Student: The target is a uracil DNA glycosylase superfamily protein from Sphingomonadales, possibly just one domain: MAALPNLQIVVALGQVAHQSAVKVMGGRLPKATFAHGAEHRMPDGRILIDSYHPSRYNQNTGRIDDAMFEAVFARAVALRQMS

The starting nanobody, numbered sequentially, is: QVQLQESGGGLVQPGGSLRLSCAASGRIRSIKFSSWFRQAPGKEREFVAVADESDGRIFYADSVQGRFTVSRDDAKNTVYLQMNSLKPEDTAVYYCAILGDIGSDIYQLYWGQGTQVTVSS

Folding the sequences together gives this model.
Amino acid sequence: MAALPNLQIVVALGQVAHQSAVKVMGGRLPKATFAHGAEHRMPDGRILIDSYHPSRYNQNTGRIDDAMFEAVFARAVALRQMS
Amino acid sequence: QVQLQESGGGLVQPGGSLRLSCAASGRIRSIKFSSWFRQAPGKEREFVAVADESDGRIFYADSVQGRFTVSRDDAKNTVYLQMNSLKPEDTAVYYCAILGDIGSDIYQLYWGQGTQVTVSS
Repeated sequence: MAALPNLQIVVALGQVAHQSAVKVMGGRLPKATFAHGAEHRMPDGRILIDSYHPSRYNQNTGRIDDAMFEAVFARAVALRQMS
Repeated sequence: QVQLQESGGGLVQPGGSLRLSCAASGRIRSIKFSSWFRQAPGKEREFVAVADESDGRIFYADSVQGRFTVSRDDAKNTVYLQMNSLKPEDTAVYYCAILGDIGSDIYQLYWGQGTQVTVSS
């Protein structure tokens, strides 16, 4: 059986976007608490990943210094390898 | 509902070239990242390349640096991966992944279905 290549991942930048995304995706606050890099499995079947807005804290990656990339793609690769 | 489909894969001899395309079935409002990943049989899916569409910076995995090039044609809503000097180790299913804005600092990650690249004599 082939892996599921279309895992739906949504990224929220910051607390306000997170709260909006959680509500739209059928989740509940405060159980889905915002934290940079946190993953939330939403009732609509999607995974919500939280990220800070881009900042200098994420510039230590060497090649990619965007906080969004670190929160999403590095984790998305890990999630795909576990499936 | 946006779906991605890769194309351009196939069988090629070592040293050859292929250009992969990744076309979206619908409009992606504003693309933040366009990226490529690959997975060989029995191996972990690995990063190949990513373009940061906000500033034009492009990052490649060490194994493909200098041989692969990412580009995009906004008018066609298509992302490309030009693969030159192909090696048997490049044999894999190649996936595109696009992170697109869906409003209010919320982004959705779209993945393609994959296209097979086989480099063999």

Where do they meet?

Tutor: The nanobody's CDR3 pairs backbone to backbone with the target strand carrying I9, V11 and L13, while CDR1 and framework residues cover the helix carrying target F69, F73 and V77. All structures and binding effects here are a model's predictions, not measurements.

Student: What's the likely effect of F33A/I106L?

Tutor: Likely no real change. In CDR1, alanine keeps target F69 but loses M68 and F73. In CDR3, leucine adds target V10 and A12 as the pose shifts, perhaps compensating.

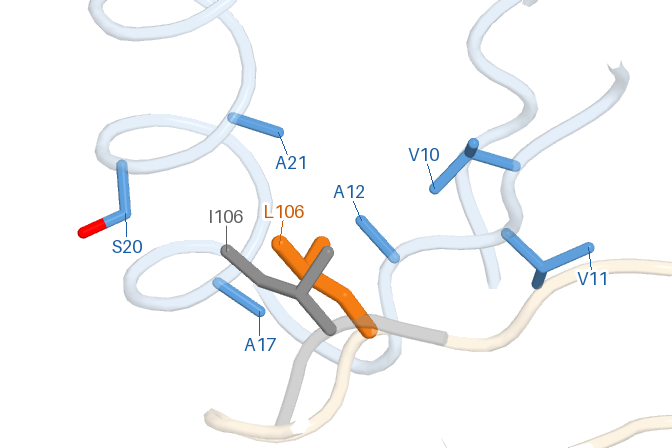
I106L near target V10, A12, A17 and A21, with the old side chain gray, the new orange and the target blue. Only one of the repeated predictions is pictured each time, with dashes for its possible hydrogen bonds; only those that persist from model to model count as bonds in the text.

Student: If I introduce K32Y/F33L/R57S, does binding go down?

Tutor: No, it's predicted to hold steady. The pose shifts, Y32 trades target M68 for L13, and L33 keeps hydrophobic contact with F69 and F73. Position 57, in CDR2, only grazes target R63 either way.

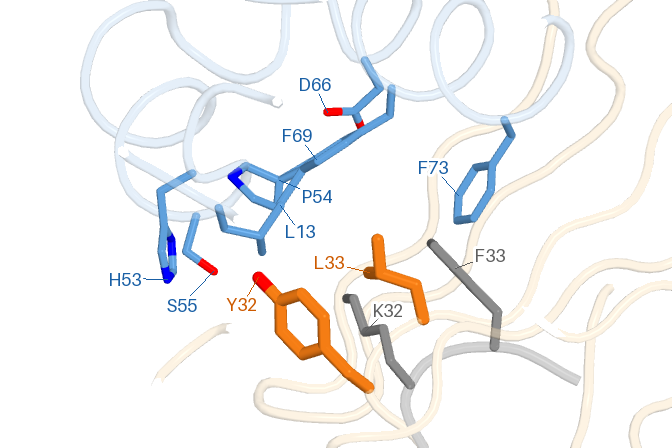
F33L and K32Y near target L13, F69 and F73.

Student: Does K32L/F33Y/D52N help or hurt?

Tutor: It's predicted to help, and this candidate becomes the parent sequence. L32 adds target P54, while Y33 keeps its ring contacts and hydrogen-bonds to target D66. N52 removes a negative charge near D66. Any of these could contribute.

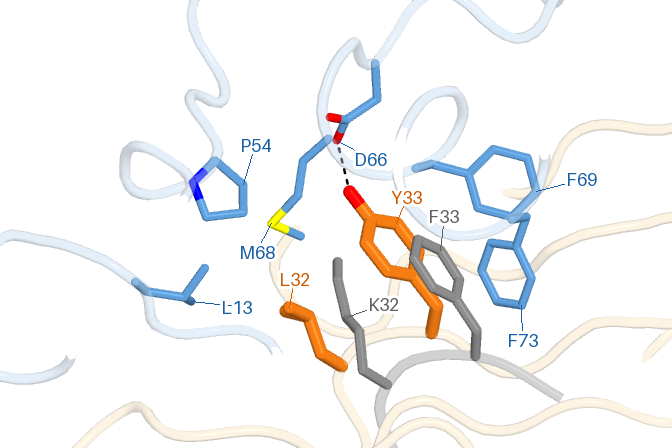
F33Y and K32L near target P54, D66, M68 and F69.

Student: What should I expect from L32F/Y107M/L109Y?

Tutor: Likely a large loss, with no reliable pose. In the parent sequence, Y107 and L109 hydrogen-bond to the target strand and lie against L13, I9 and F73. The replacements may fit poorly, but I can't single one out.

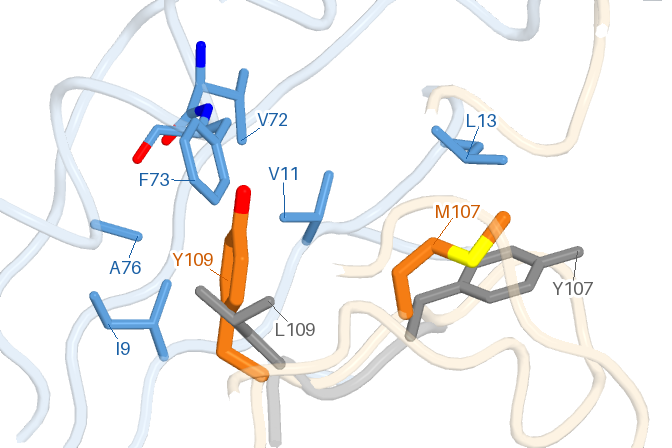
L109Y and Y107M near target I9, V11, L13 and F73.

Student: Does D105V/I106M lower binding?

Tutor: No, the prediction is about level. Position 105 loses its backbone bond to target L13 and meets A17, while M106 reaches V10. In the shifted pose, Y33 gains a hydrogen bond to target D65, possibly offsetting that loss.

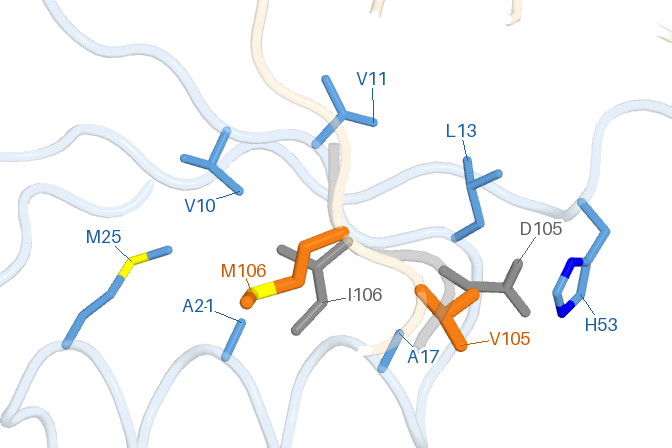
I106M and D105V near target V10, L13, A17 and A21.

Student: Does I106V alone help or hurt?

Tutor: Neither, in the model. The shorter valine loses target S20 but still covers A17 and A21, which seems sufficient.

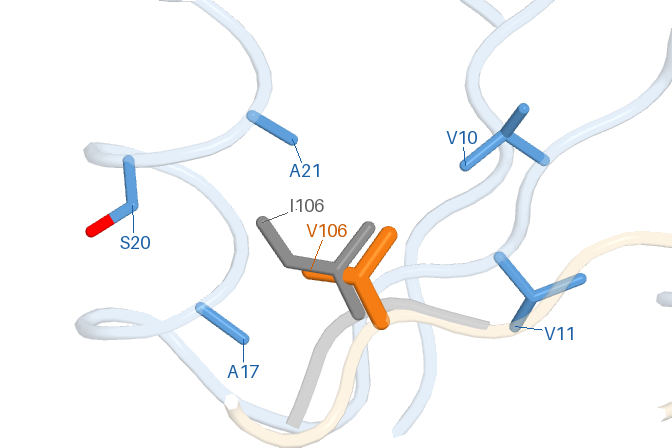
I106V near target A17, S20 and A21.

Student: What's the likely effect of S35F/S104W?

Tutor: Likely a loss. F35 meets target F73, as serine does, and W104 only brushes A17. Binder F47 loses target F69 and I106 loses A17, so the added bulk may displace neighbors.

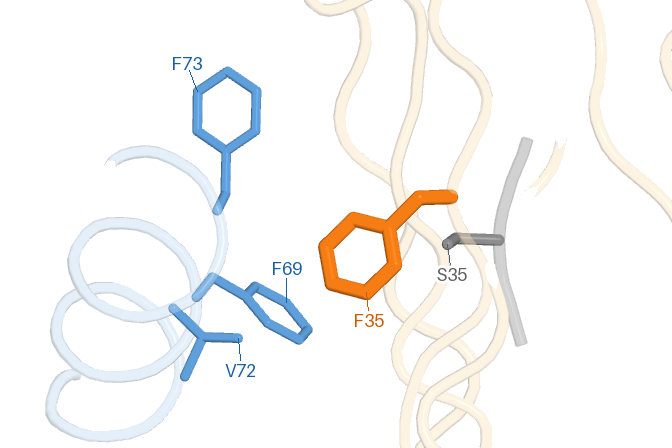
S35F near target F69 and F73.

Student: With Y33S/L109Q, does binding go down?

Tutor: Yes, the model predicts a steep drop and settles on no pose. Both mutations replace large side chains covering target F73 with polar ones, plausibly stripping hydrophobic contact.

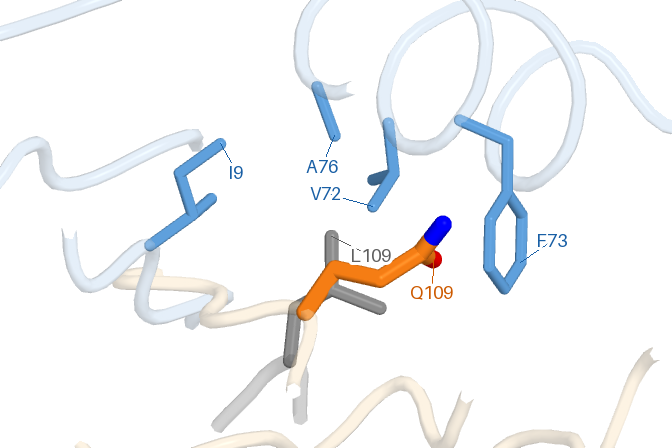
L109Q laid onto the parent sequence's pose, near target I9 and F73.

Student: Does L32A/R57K/L99K help or hurt?

Tutor: It's expected to hurt badly, leaving no dependable pose. Alanine shortens the side chain touching target P54 and M68, and lysine puts a charge where CDR3's L99 meets target V11. Either seems costlier than changing the loosely engaged R57.

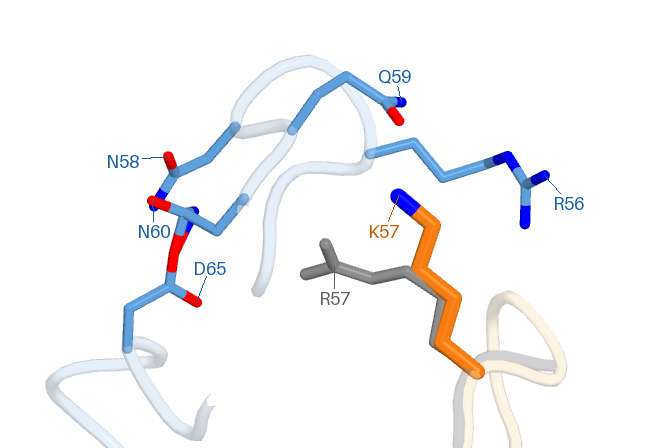
R57K laid onto the parent sequence's pose, near target N58, Q59, N60 and D65.

Student: What might S54T/F59I/S104G do?

Tutor: Likely little. Binder position 59 gives up target G62, R63 and I64, suggesting those contacts are dispensable. Positions 54 and 104 stay at the fringe.

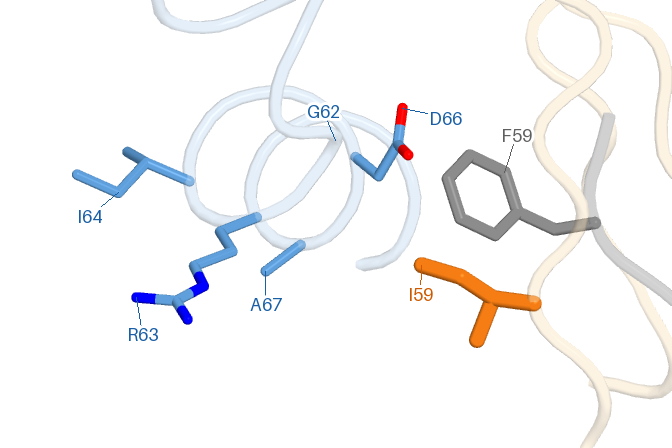
F59I near target G62, R63, I64 and D66.

Student: If I introduce R29G/S54Y/D55T, does binding drop?

Tutor: No, predicted binding rises, and this becomes the parent sequence. In CDR2, Y54 rests against target H53 and P54, where serine hardly reaches. T55 removes a negative charge near target D66, and G29 makes no steady contact. The pose also shifts, bringing binder L32 onto target F69, L99 onto F73 and F59 onto E70, so the credit is unclear.

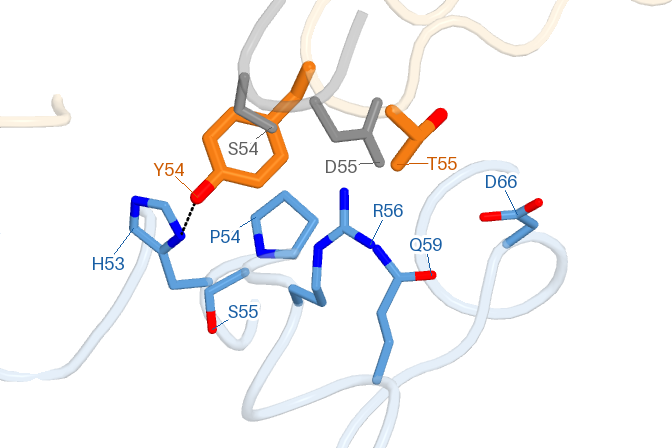
S54Y and D55T near target H53, P54 and D66.

Student: Does L32V help or hurt?

Tutor: It hurts, by prediction. Valine loses target F69 and only skims L13, so leucine's extra reach probably matters.

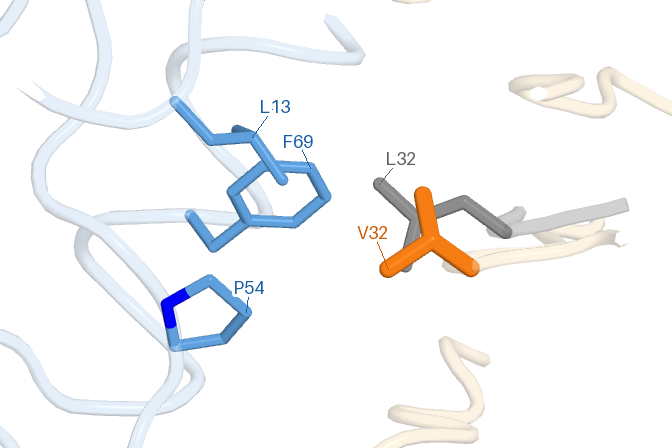
L32V near target L13 and F69.

Student: What's the likely effect of S104P/I106V?

Tutor: Likely a gain, and we carry both forward. V106 keeps target A17 and A21, and binder I102 gains target V10. P104 scarcely touches the target but may stiffen CDR3. I106V alone looks neutral, which points toward proline, though that comparison uses an earlier parent sequence.

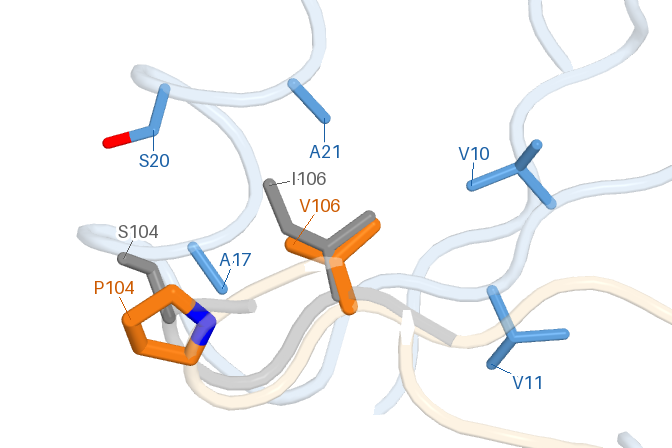
I106V and S104P near target V10, A17 and A21.

Student: Does binding fall with L32F/Y107D/L109H?

Tutor: Yes, sharply in the prediction, with no trustworthy pose. Aspartate brings charge beside target L13, and histidine brings polarity beside I9, A76 and V77. Both seem ill-suited, though L32F could also contribute.

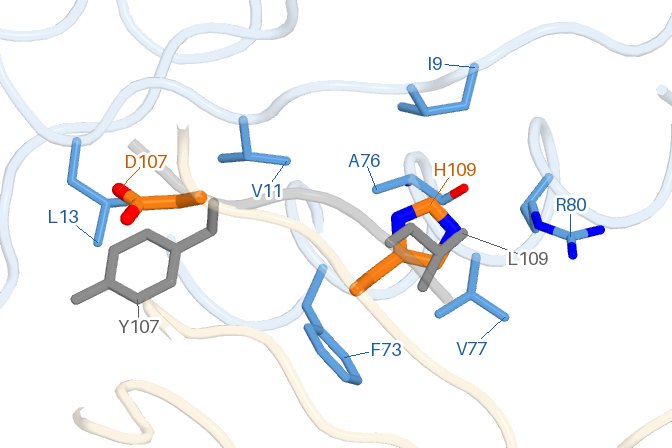
L109H and Y107D near target I9, L13, A76 and V77.

Student: Does Y54R help or hurt?

Tutor: It's predicted to hurt. The pose shifts, and arginine only grazes target H53 and P54. Tyrosine's flat ring probably suits that loop better than a flexible, charged chain.

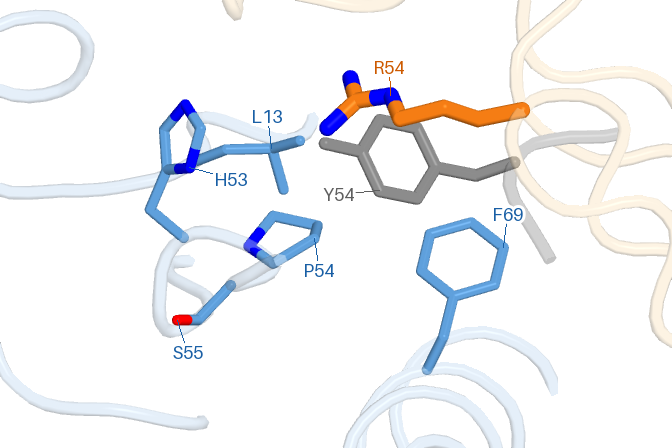
Y54R near target H53, P54 and S55.

Student: What should F59R do?

Tutor: Likely improve binding, so it joins the parent sequence. Phenylalanine merely leans against target E70, whereas arginine forms a salt bridge with it. With nothing else mutated, charge pairing is the probable reason.

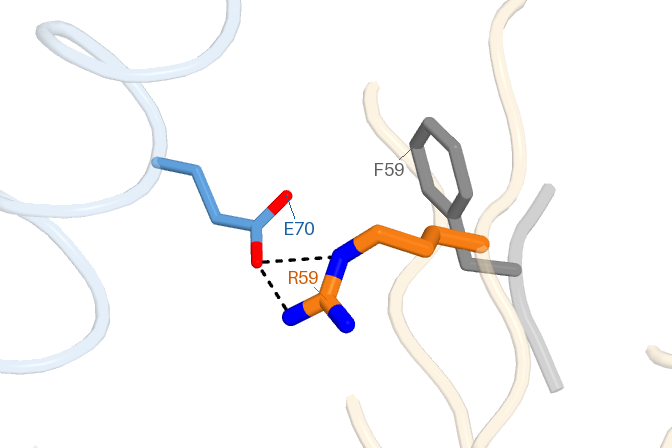
F59R beside target E70.

Student: If I introduce Y54P/R59G/Y107E, does binding go down?

Tutor: Yes, predicted binding plunges, and no clear pose emerges. The candidate removes the ring against target H53 and P54, forfeits the E70 salt bridge and puts an acid beside L13. Their separate costs are unknown.

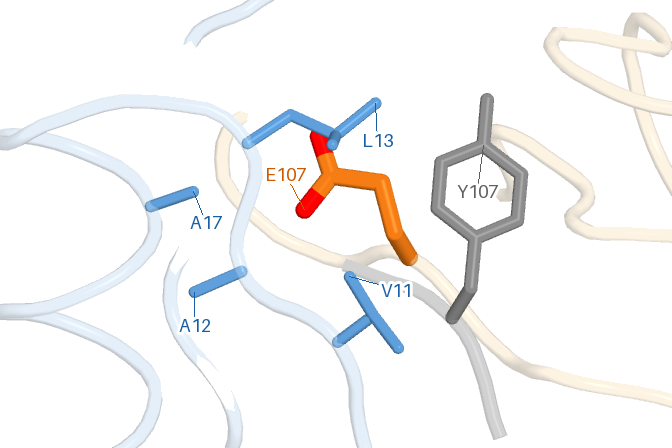
Y107E near target V11 and L13.

Student: Does L99W/Y107K/L109V help or hurt?

Tutor: It hurts in the model. The backbone bonds at 107 and 109 survive, and K107 still touches target L13. But V109 loses target A76, V77 and R80, W99 trades F73 for V72, and binder L32 and Y33 lose helix contacts. Strand pairing apparently needs support from side chains.

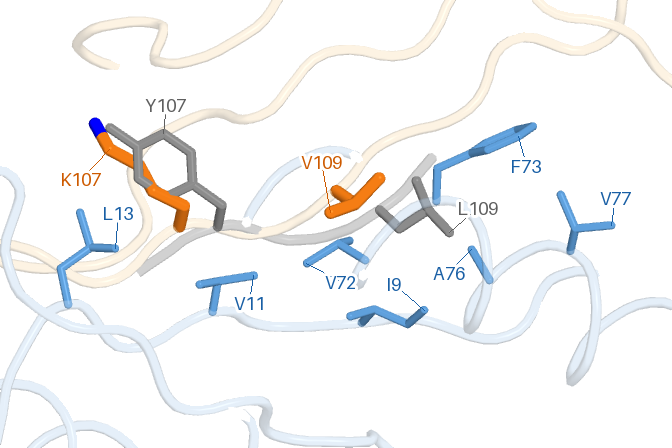
L109V and Y107K near target I9, L13, A76 and V77.

Student: Which candidate comes out best overall?

Tutor: The one adding F59R. It carries R29G/K32L/F33Y/D52N/S54Y/D55T/F59R/S104P/I106V and is predicted to bind far better than the start, with a confidently modelled interface.

Its sequence is: QVQLQESGGGLVQPGGSLRLSCAASGRIGSILYSSWFRQAPGKEREFVAVANEYTGRIRYADSVQGRFTVSRDDAKNTVYLQMNSLKPEDTAVYYCAILGDIGPDVYQLYWGQGTQVTVSS

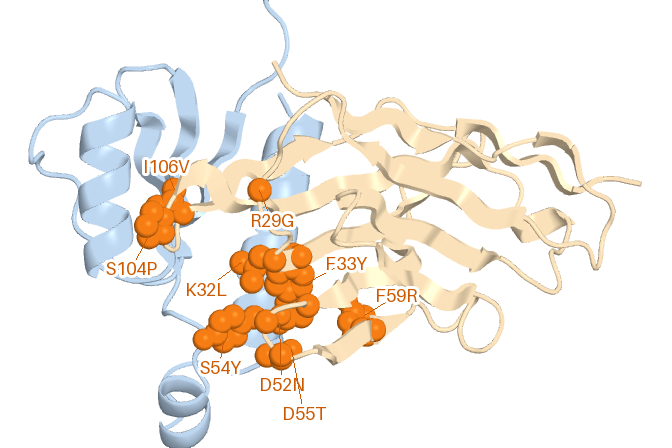
The final complex, target pale blue and binder pale orange, with side chains that differ from the start as orange spheres.

Student: So what does this target want from a binder?

Tutor: The predictions favor backbone pairing from binder positions 105, 107 and 109 to target L13, V11 and I9, surrounded by hydrophobic contact. That means L32 and Y33 against target F69, L99 against V11 and F73, Y107 against L13, and L109 between strand and helix. Position 106 accepts several aliphatic side chains. At the edges, they favor tyrosine at 54 against target H53 and P54, arginine at 59 opposite E70, and possibly proline at 104.

They disfavor valine at 32 and arginine at 54. Polar or charged replacements at 99, 107 and 109, and added bulk at 35 and 104, also look risky, although that evidence comes only from combined mutations.